Scientist: The target is a DUF4258 domain-containing protein from Cyanobacteriota: MKLSKILHSLVEKDAKIVAIPEFIIAGTYHDENHAQRRMQQRAINVNMIRVALAYGKYQFHSHARTWTLLDKCLKNTIYDSLIDDLRGLRIIAPIDKEEKCLFITTVYWDFKLAN

The starting binder is a nanobody, numbered sequentially along its chain: QVQLVESGGGLVQAGGSLRLSCAVSGRTIRYYPVGWFRQAPGKEREFVAGISSDGRSTYVADSAKGRFTISRDNAKNSVYLQMDSLKPEDTALYYCAATSLPLSPDMADEYNWQYWGQGTQVTVSS

Predicted complex (target, then binder):
Amino acid sequence: MKLSKILHSLVEKDAKIVAIPEFIIAGTYHDENHAQRRMQQRAINVNMIRVALAYGKYQFHSHARTWTLLDKCLKNTIYDSLIDDLRGLRIIAPIDKEEKCLFITTVYWDFKLAN
Amino acid sequence: QVQLVESGGGLVQAGGSLRLSCAVSGRTIRYYPVGWFRQAPGKEREFVAGISSDGRSTYVADSAKGRFTISRDNAKNSVYLQMDSLKPEDTALYYCAATSLPLSPDMADEYNWQYWGQGTQVTVSS
């Protein structure tokens, strides 16, 4: 069974995923031809982003919010068997004054992040 | 919340044409690539066509290439599927879907699509 289908079935049943706000990924509407971003976004599906927003280590900085999927974030969750597929996903969004919709500026894999 | 409502389905003879519409509410559609999927009875849902958020890139499944054209009108918050030279094999429930991910050839995977309409029936008689 492919990963996208497995993730879909898990996130559908996860109340923490249901609570995530709607999100928009910057650049999808005016930057489709960037090879670097296209390669990153091609490897990343929407349900991986949802898991990172719900379970990732959240950090608040002066100019941005970040979520990072660490192994310990996923251990002993319904995603435990998928740690190898999810570790290191990192999401960056600006500080949003209105918070009606999460505006994500960057999504990428940080391969330096340890188990 | 993004809400999608399809319309324009119906009964048509083989060789005929239909134009499906996807009306979007709740959010402006300009941020989202949009696609059309279809599901015939007893079959899995399959990708038909997709269009990038700015409308510059389109992808049409091989079974529909040359016959179906996808377009969008962001000012009207709508996406369209023009279906020409219809065949009985095109009979299916047609769904509109939207995603935050950029349009790519791998968009045939239905699990990469975040928002779905309820579908509009297209029936092509021989």

Colleague: All structures and binding effects here are computed predictions, not measurements.

Scientist: What does the first trial, D109N in the binder's CDR3, do?

Colleague: D109 forms a salt bridge with target K2 and a hydrogen bond with target S4. The substitution is predicted to be harmful. Asparagine only grazes S4, and losing the charge that pairs with K2 is a likely cause.

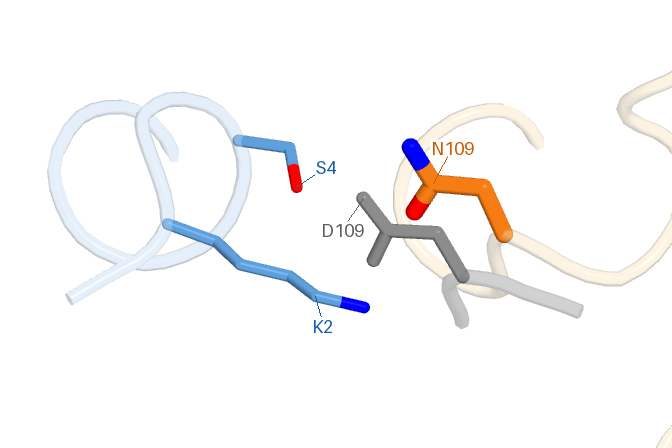
D109N beside target K2 and S4, with the old side chain gray, the new one orange and target residues blue. Only one of the repeated predictions is pictured each time, with dashes for its possible hydrogen bonds; some don't hold up in repeat predictions, and the text doesn't count them.

Scientist: And L101M, in the same loop?

Colleague: L101 rests against target N45 and V46. Predicted binding is improved, making this the running best. Methionine keeps both contacts and adds target I44 and I49, probably because its longer, flexible chain reaches further into this hydrophobic patch.

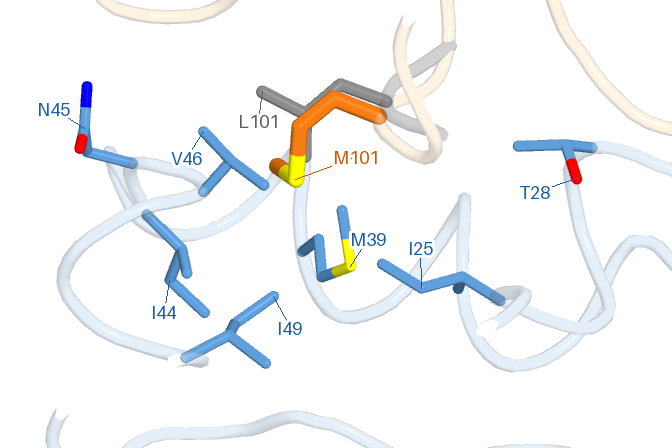
L101M among target I44, N45, V46 and I49.

Scientist: What about D109W?

Colleague: This again replaces the partner of target K2 and S4, and predicted binding is reduced. Tryptophan finds no lasting contact, so its bulk apparently cannot replace those polar bonds.

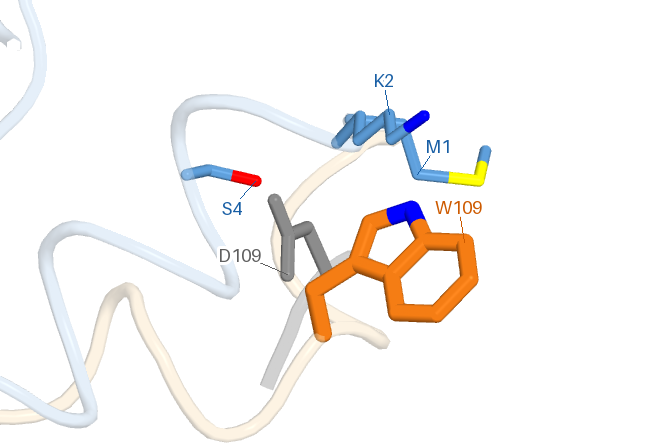
D109W near target M1, K2 and S4.

Scientist: How does Y31I+N112Y fare?

Colleague: Y31, in CDR1, lies against target I24. N112, in CDR3, touches target N45 and hydrogen-bonds to the target's V46 backbone. The pair is predicted to be harmful. Isoleucine loses contact, tyrosine only skims V46, and the binder shifts, gaining contacts elsewhere but losing its salt bridge to target K2. Either substitution could be responsible.

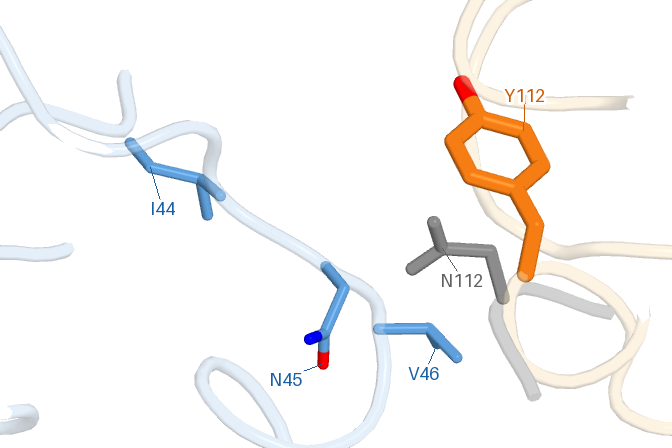
N112Y beside target I44, N45 and V46.

Scientist: What happens with Y111Q?

Colleague: Y111, in CDR3, lies along target S4, K5 and H8, while its backbone bonds to target N47. Predicted binding is sharply reduced. No reliable binding arrangement emerges, suggesting that the broad ring anchors the binder against that helix.

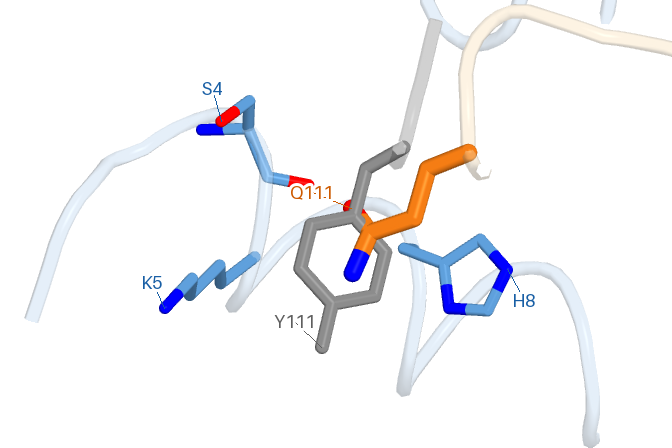
Y111Q beside target S4, K5 and H8.

Scientist: And T99S?

Colleague: T99, also in CDR3, has no persistent target contact. The substitution is predicted to be helpful and joins L101M in the running best. Serine, a methyl group smaller, has none either, so contacts do not explain the gain.

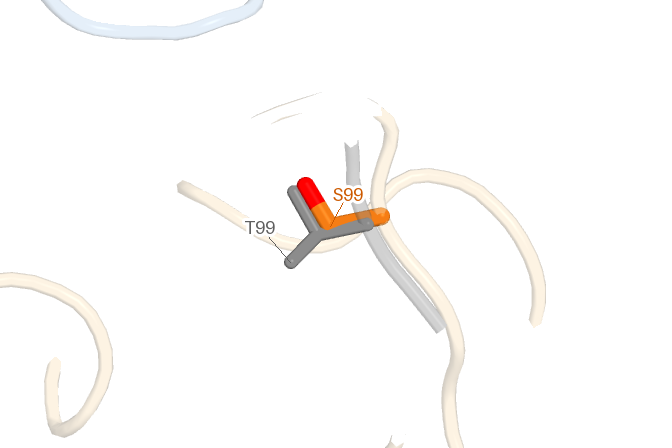
T99S, with no target residue close enough to show.

Scientist: What does W113Y do?

Colleague: W113, in CDR3, only brushes target V46. The substitution is predicted to be very harmful. Tyrosine loses that touch, which seems too little to explain the drop. Perhaps the larger ring supports the loop's shape.

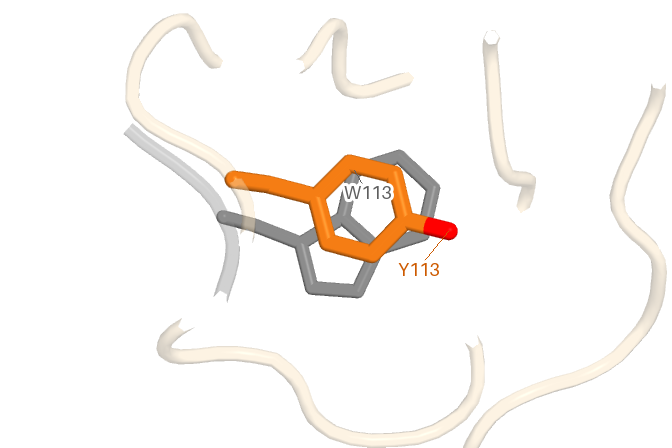
W113Y, with no target residue near enough to draw.

Scientist: How about M101Y+P102Y?

Colleague: In the running best, M101 contacts target M39, I44, V46 and I49, and its neighbor P102 contacts target I25, Q36 and M39. Predicted binding is greatly reduced. Y101 still occupies the patch and bonds to the target's I44 backbone, but Y102 moves to target Y29. The binder shifts, and its N112 loses target N45 and V46. Added bulk or the loss of proline's rigidity may distort the loop.

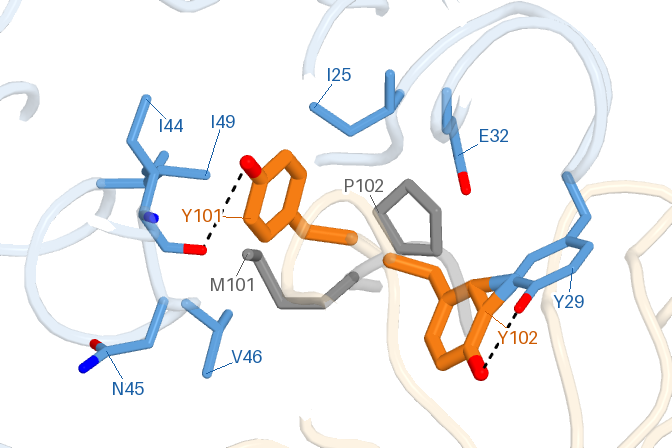
M101Y+P102Y among target I25, Y29, I44, V46 and I49.

Scientist: And M101N+N112Q?

Colleague: M101 sits in that hydrophobic patch, while N112 holds target N45 and the V46 backbone. Together they are predicted to be very harmful to replace this way. N101 touches target I25 and V46 and bonds to the I44 backbone, but loses M39 and I49. Q112 keeps only N45. Lost hydrophobic contact and the missing V46 bond could both contribute.

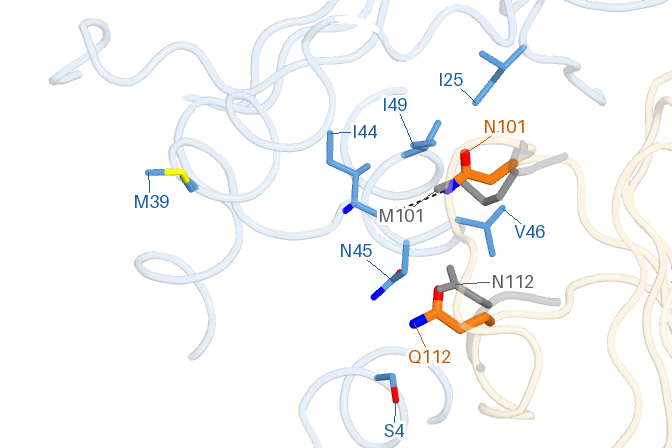
M101N+N112Q among target I25, I44, N45, V46 and I49.

Scientist: What comes of Y31R?

Colleague: Y31 rests on target I24 and F103. Predicted binding is improved, and the substitution enters the running best. Arginine itself only grazes I24, but binder R27 now touches target K100, and binder Y32 touches target E22. The benefit may come through these CDR1 neighbors.

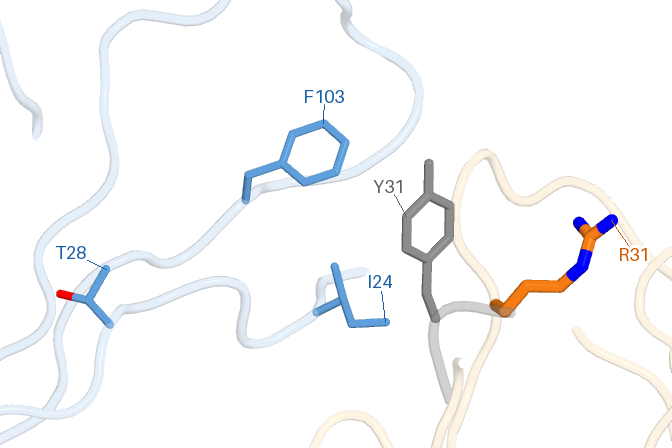
Y31R near target I24, T28 and F103.

Scientist: What about Y32A+N112D?

Colleague: Y32 lies against target E22 and I24, hydrogen-bonding to E22. N112 bonds to target N45 and the V46 backbone. Predicted binding is strongly reduced. Both new residues make only glancing contact, and the binder shifts. Alanine lacks the ring and hydroxyl, and aspartate lacks the amide's hydrogen-bond donor, so either loss may matter.

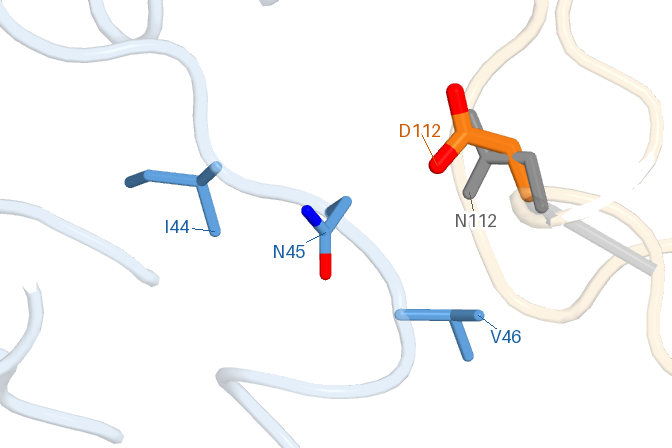
N112D beside target I44, N45 and V46.

Scientist: How does I29Y+S100K turn out?

Colleague: I29, in CDR1, has no stable target contact. S100, in CDR3, sits against target F23 and bonds to the backbones of F23 and I25. The pair is predicted to be very harmful. Tyrosine reaches target I24, C101 and F103, and lysine forms a salt bridge with target E22. However, the binder shifts, the I25 bond at this position disappears, and binder Y32 loses E22. The new contacts seem to come at the expense of the existing fit.

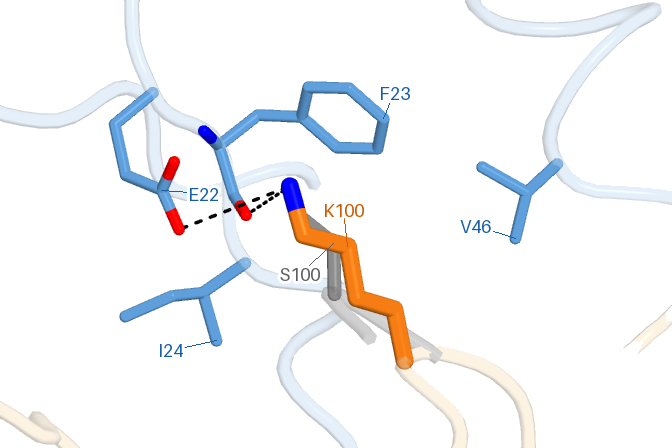
S100K beside target E22, F23, I24 and V46.

Scientist: And Y111R+N112S?

Colleague: Y111 covers target S4, K5 and H8, and N112 holds target N45 and V46. Predicted binding is severely reduced, with no dependable placement of the binder. That fits a need for the Y111 ring, although this trial cannot separate the two substitutions.

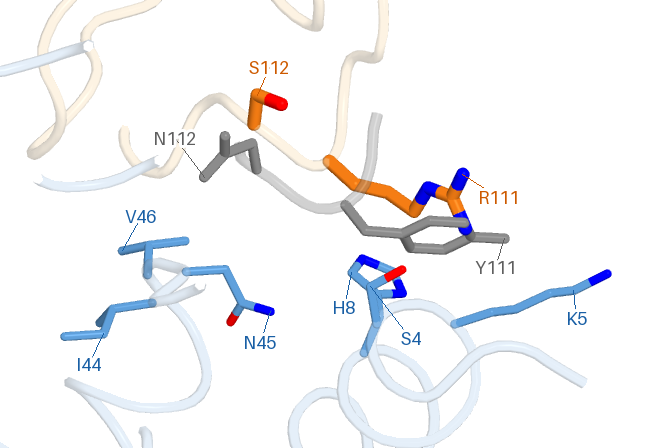
Y111R+N112S near target S4, K5, H8, N45 and V46.

Scientist: What does W113Y do on the current running best?

Colleague: W113 still only skims target V46. Predicted binding is again greatly reduced. Tyrosine makes no lasting contact, and binder Q114 also loses V46, consistent with tryptophan supporting the loop.

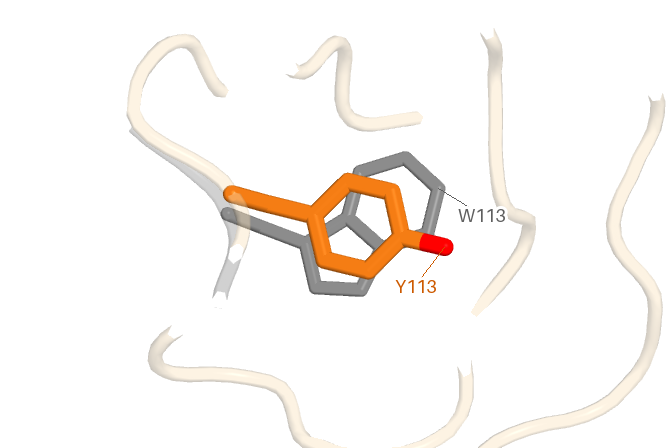
W113Y, with no target residue within drawing range.

Scientist: What about I29A+R31Y?

Colleague: I29 has no persistent target contact, and R31 brushes target I24. The pair is predicted to be helpful and becomes part of the running best. The restored tyrosine rests on I24, while binder T28 gains target E22 and C101. This design differs from the earlier running best with Y31 only by I29A, which points to alanine as useful. It makes no stable contact itself, so it may let CDR1 settle differently.

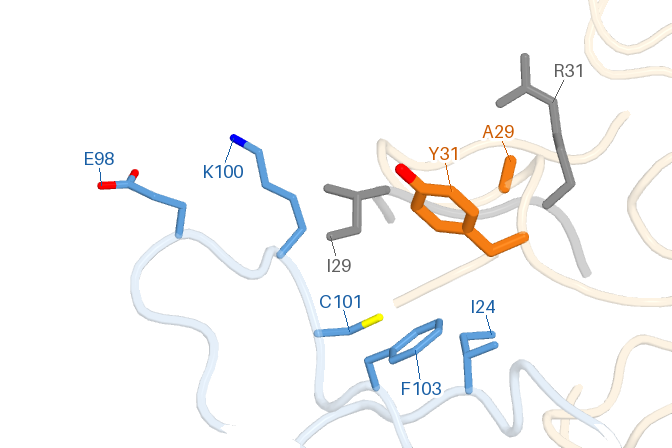
I29A+R31Y near target I24, C101 and F103.

Scientist: And S100L?

Colleague: S100 nestles against target F23, bonding to its backbone and that of target I25. The substitution is predicted to be very harmful, leaving no trustworthy binding arrangement. Leucine lacks the hydroxyl and probably crowds the close approach of the two backbones.

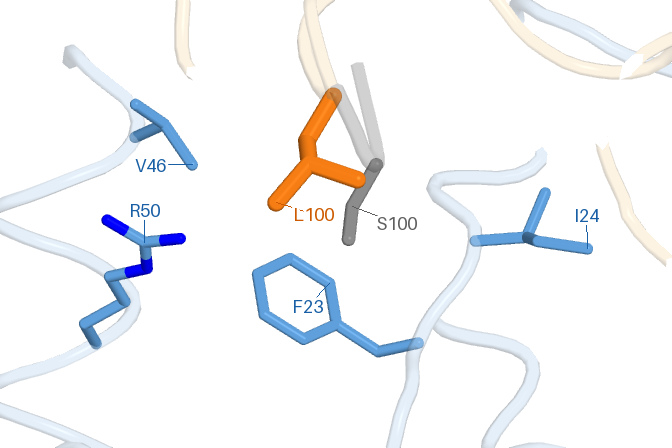
S100L beside target F23, I24, V46 and R50.

Scientist: How does A29I+M101L fare?

Colleague: A29 has no lasting target contact, while M101 touches target V46 and I49. Predicted binding is greatly reduced. Isoleucine makes no stable contact, and leucine touches target N45 and V46 but misses I49. Binder T28 loses target E22, and binder R27 trades target K100 for a salt bridge with E22. Both reversals plausibly contribute, given the earlier trials.

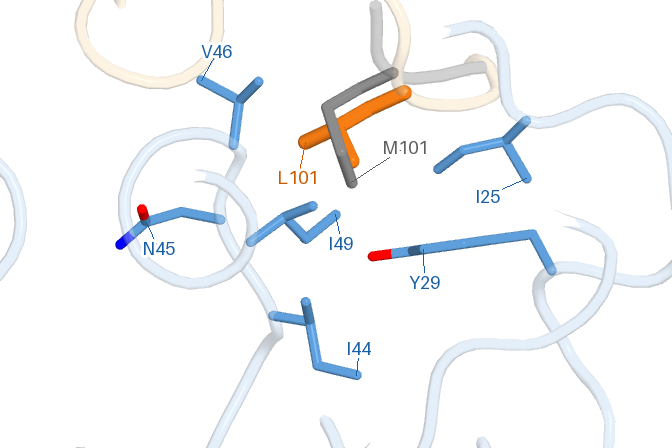
M101L among target I44, N45, V46 and I49.

Scientist: Which design is best overall?

Colleague: The one carrying I29A+T99S+L101M, with a confidently modelled interface and predicted binding much improved over the start: QVQLVESGGGLVQAGGSLRLSCAVSGRTARYYPVGWFRQAPGKEREFVAGISSDGRSTYVADSAKGRFTISRDNAKNSVYLQMDSLKPEDTALYYCAASSMPLSPDMADEYNWQYWGQGTQVTVSS

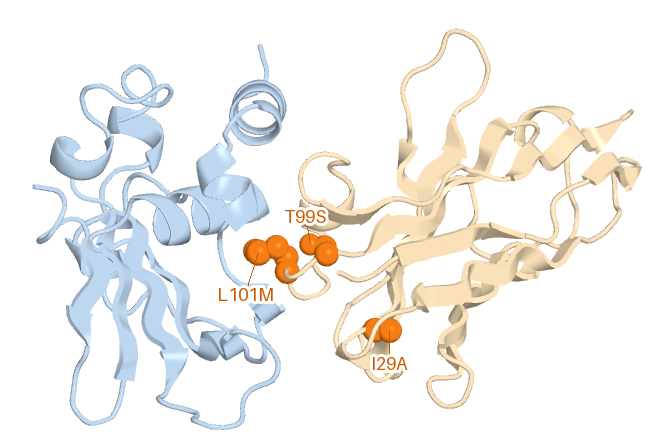
The final complex, with the target pale blue, the binder pale orange and the I29A+T99S+L101M side chains as orange spheres.

Scientist: So what does this target want from a binder?

Colleague: In CDR3, the predictions favor a small serine at 100 against the backbone of target F23 and I25, a flexible methionine at 101 reaching target V46 and I49, and tyrosine at 111 along the target helix bearing S4, K5 and H8. They also favor aspartate at 109, near target K2 and S4.

Binder P102 against target I25, binder N112 bonding to target V46, and binder Y32 against target E22 and I24 look worth keeping, though each changes only in paired substitutions. Away from close contact, the predictions prefer small residues at binder positions 29 and 99, and tryptophan at 113.

They disfavor bulk at binder position 100, removing the ring at 111 or the charge at 109, and gaining contacts at the cost of the existing hydrogen bonds to the target's backbone.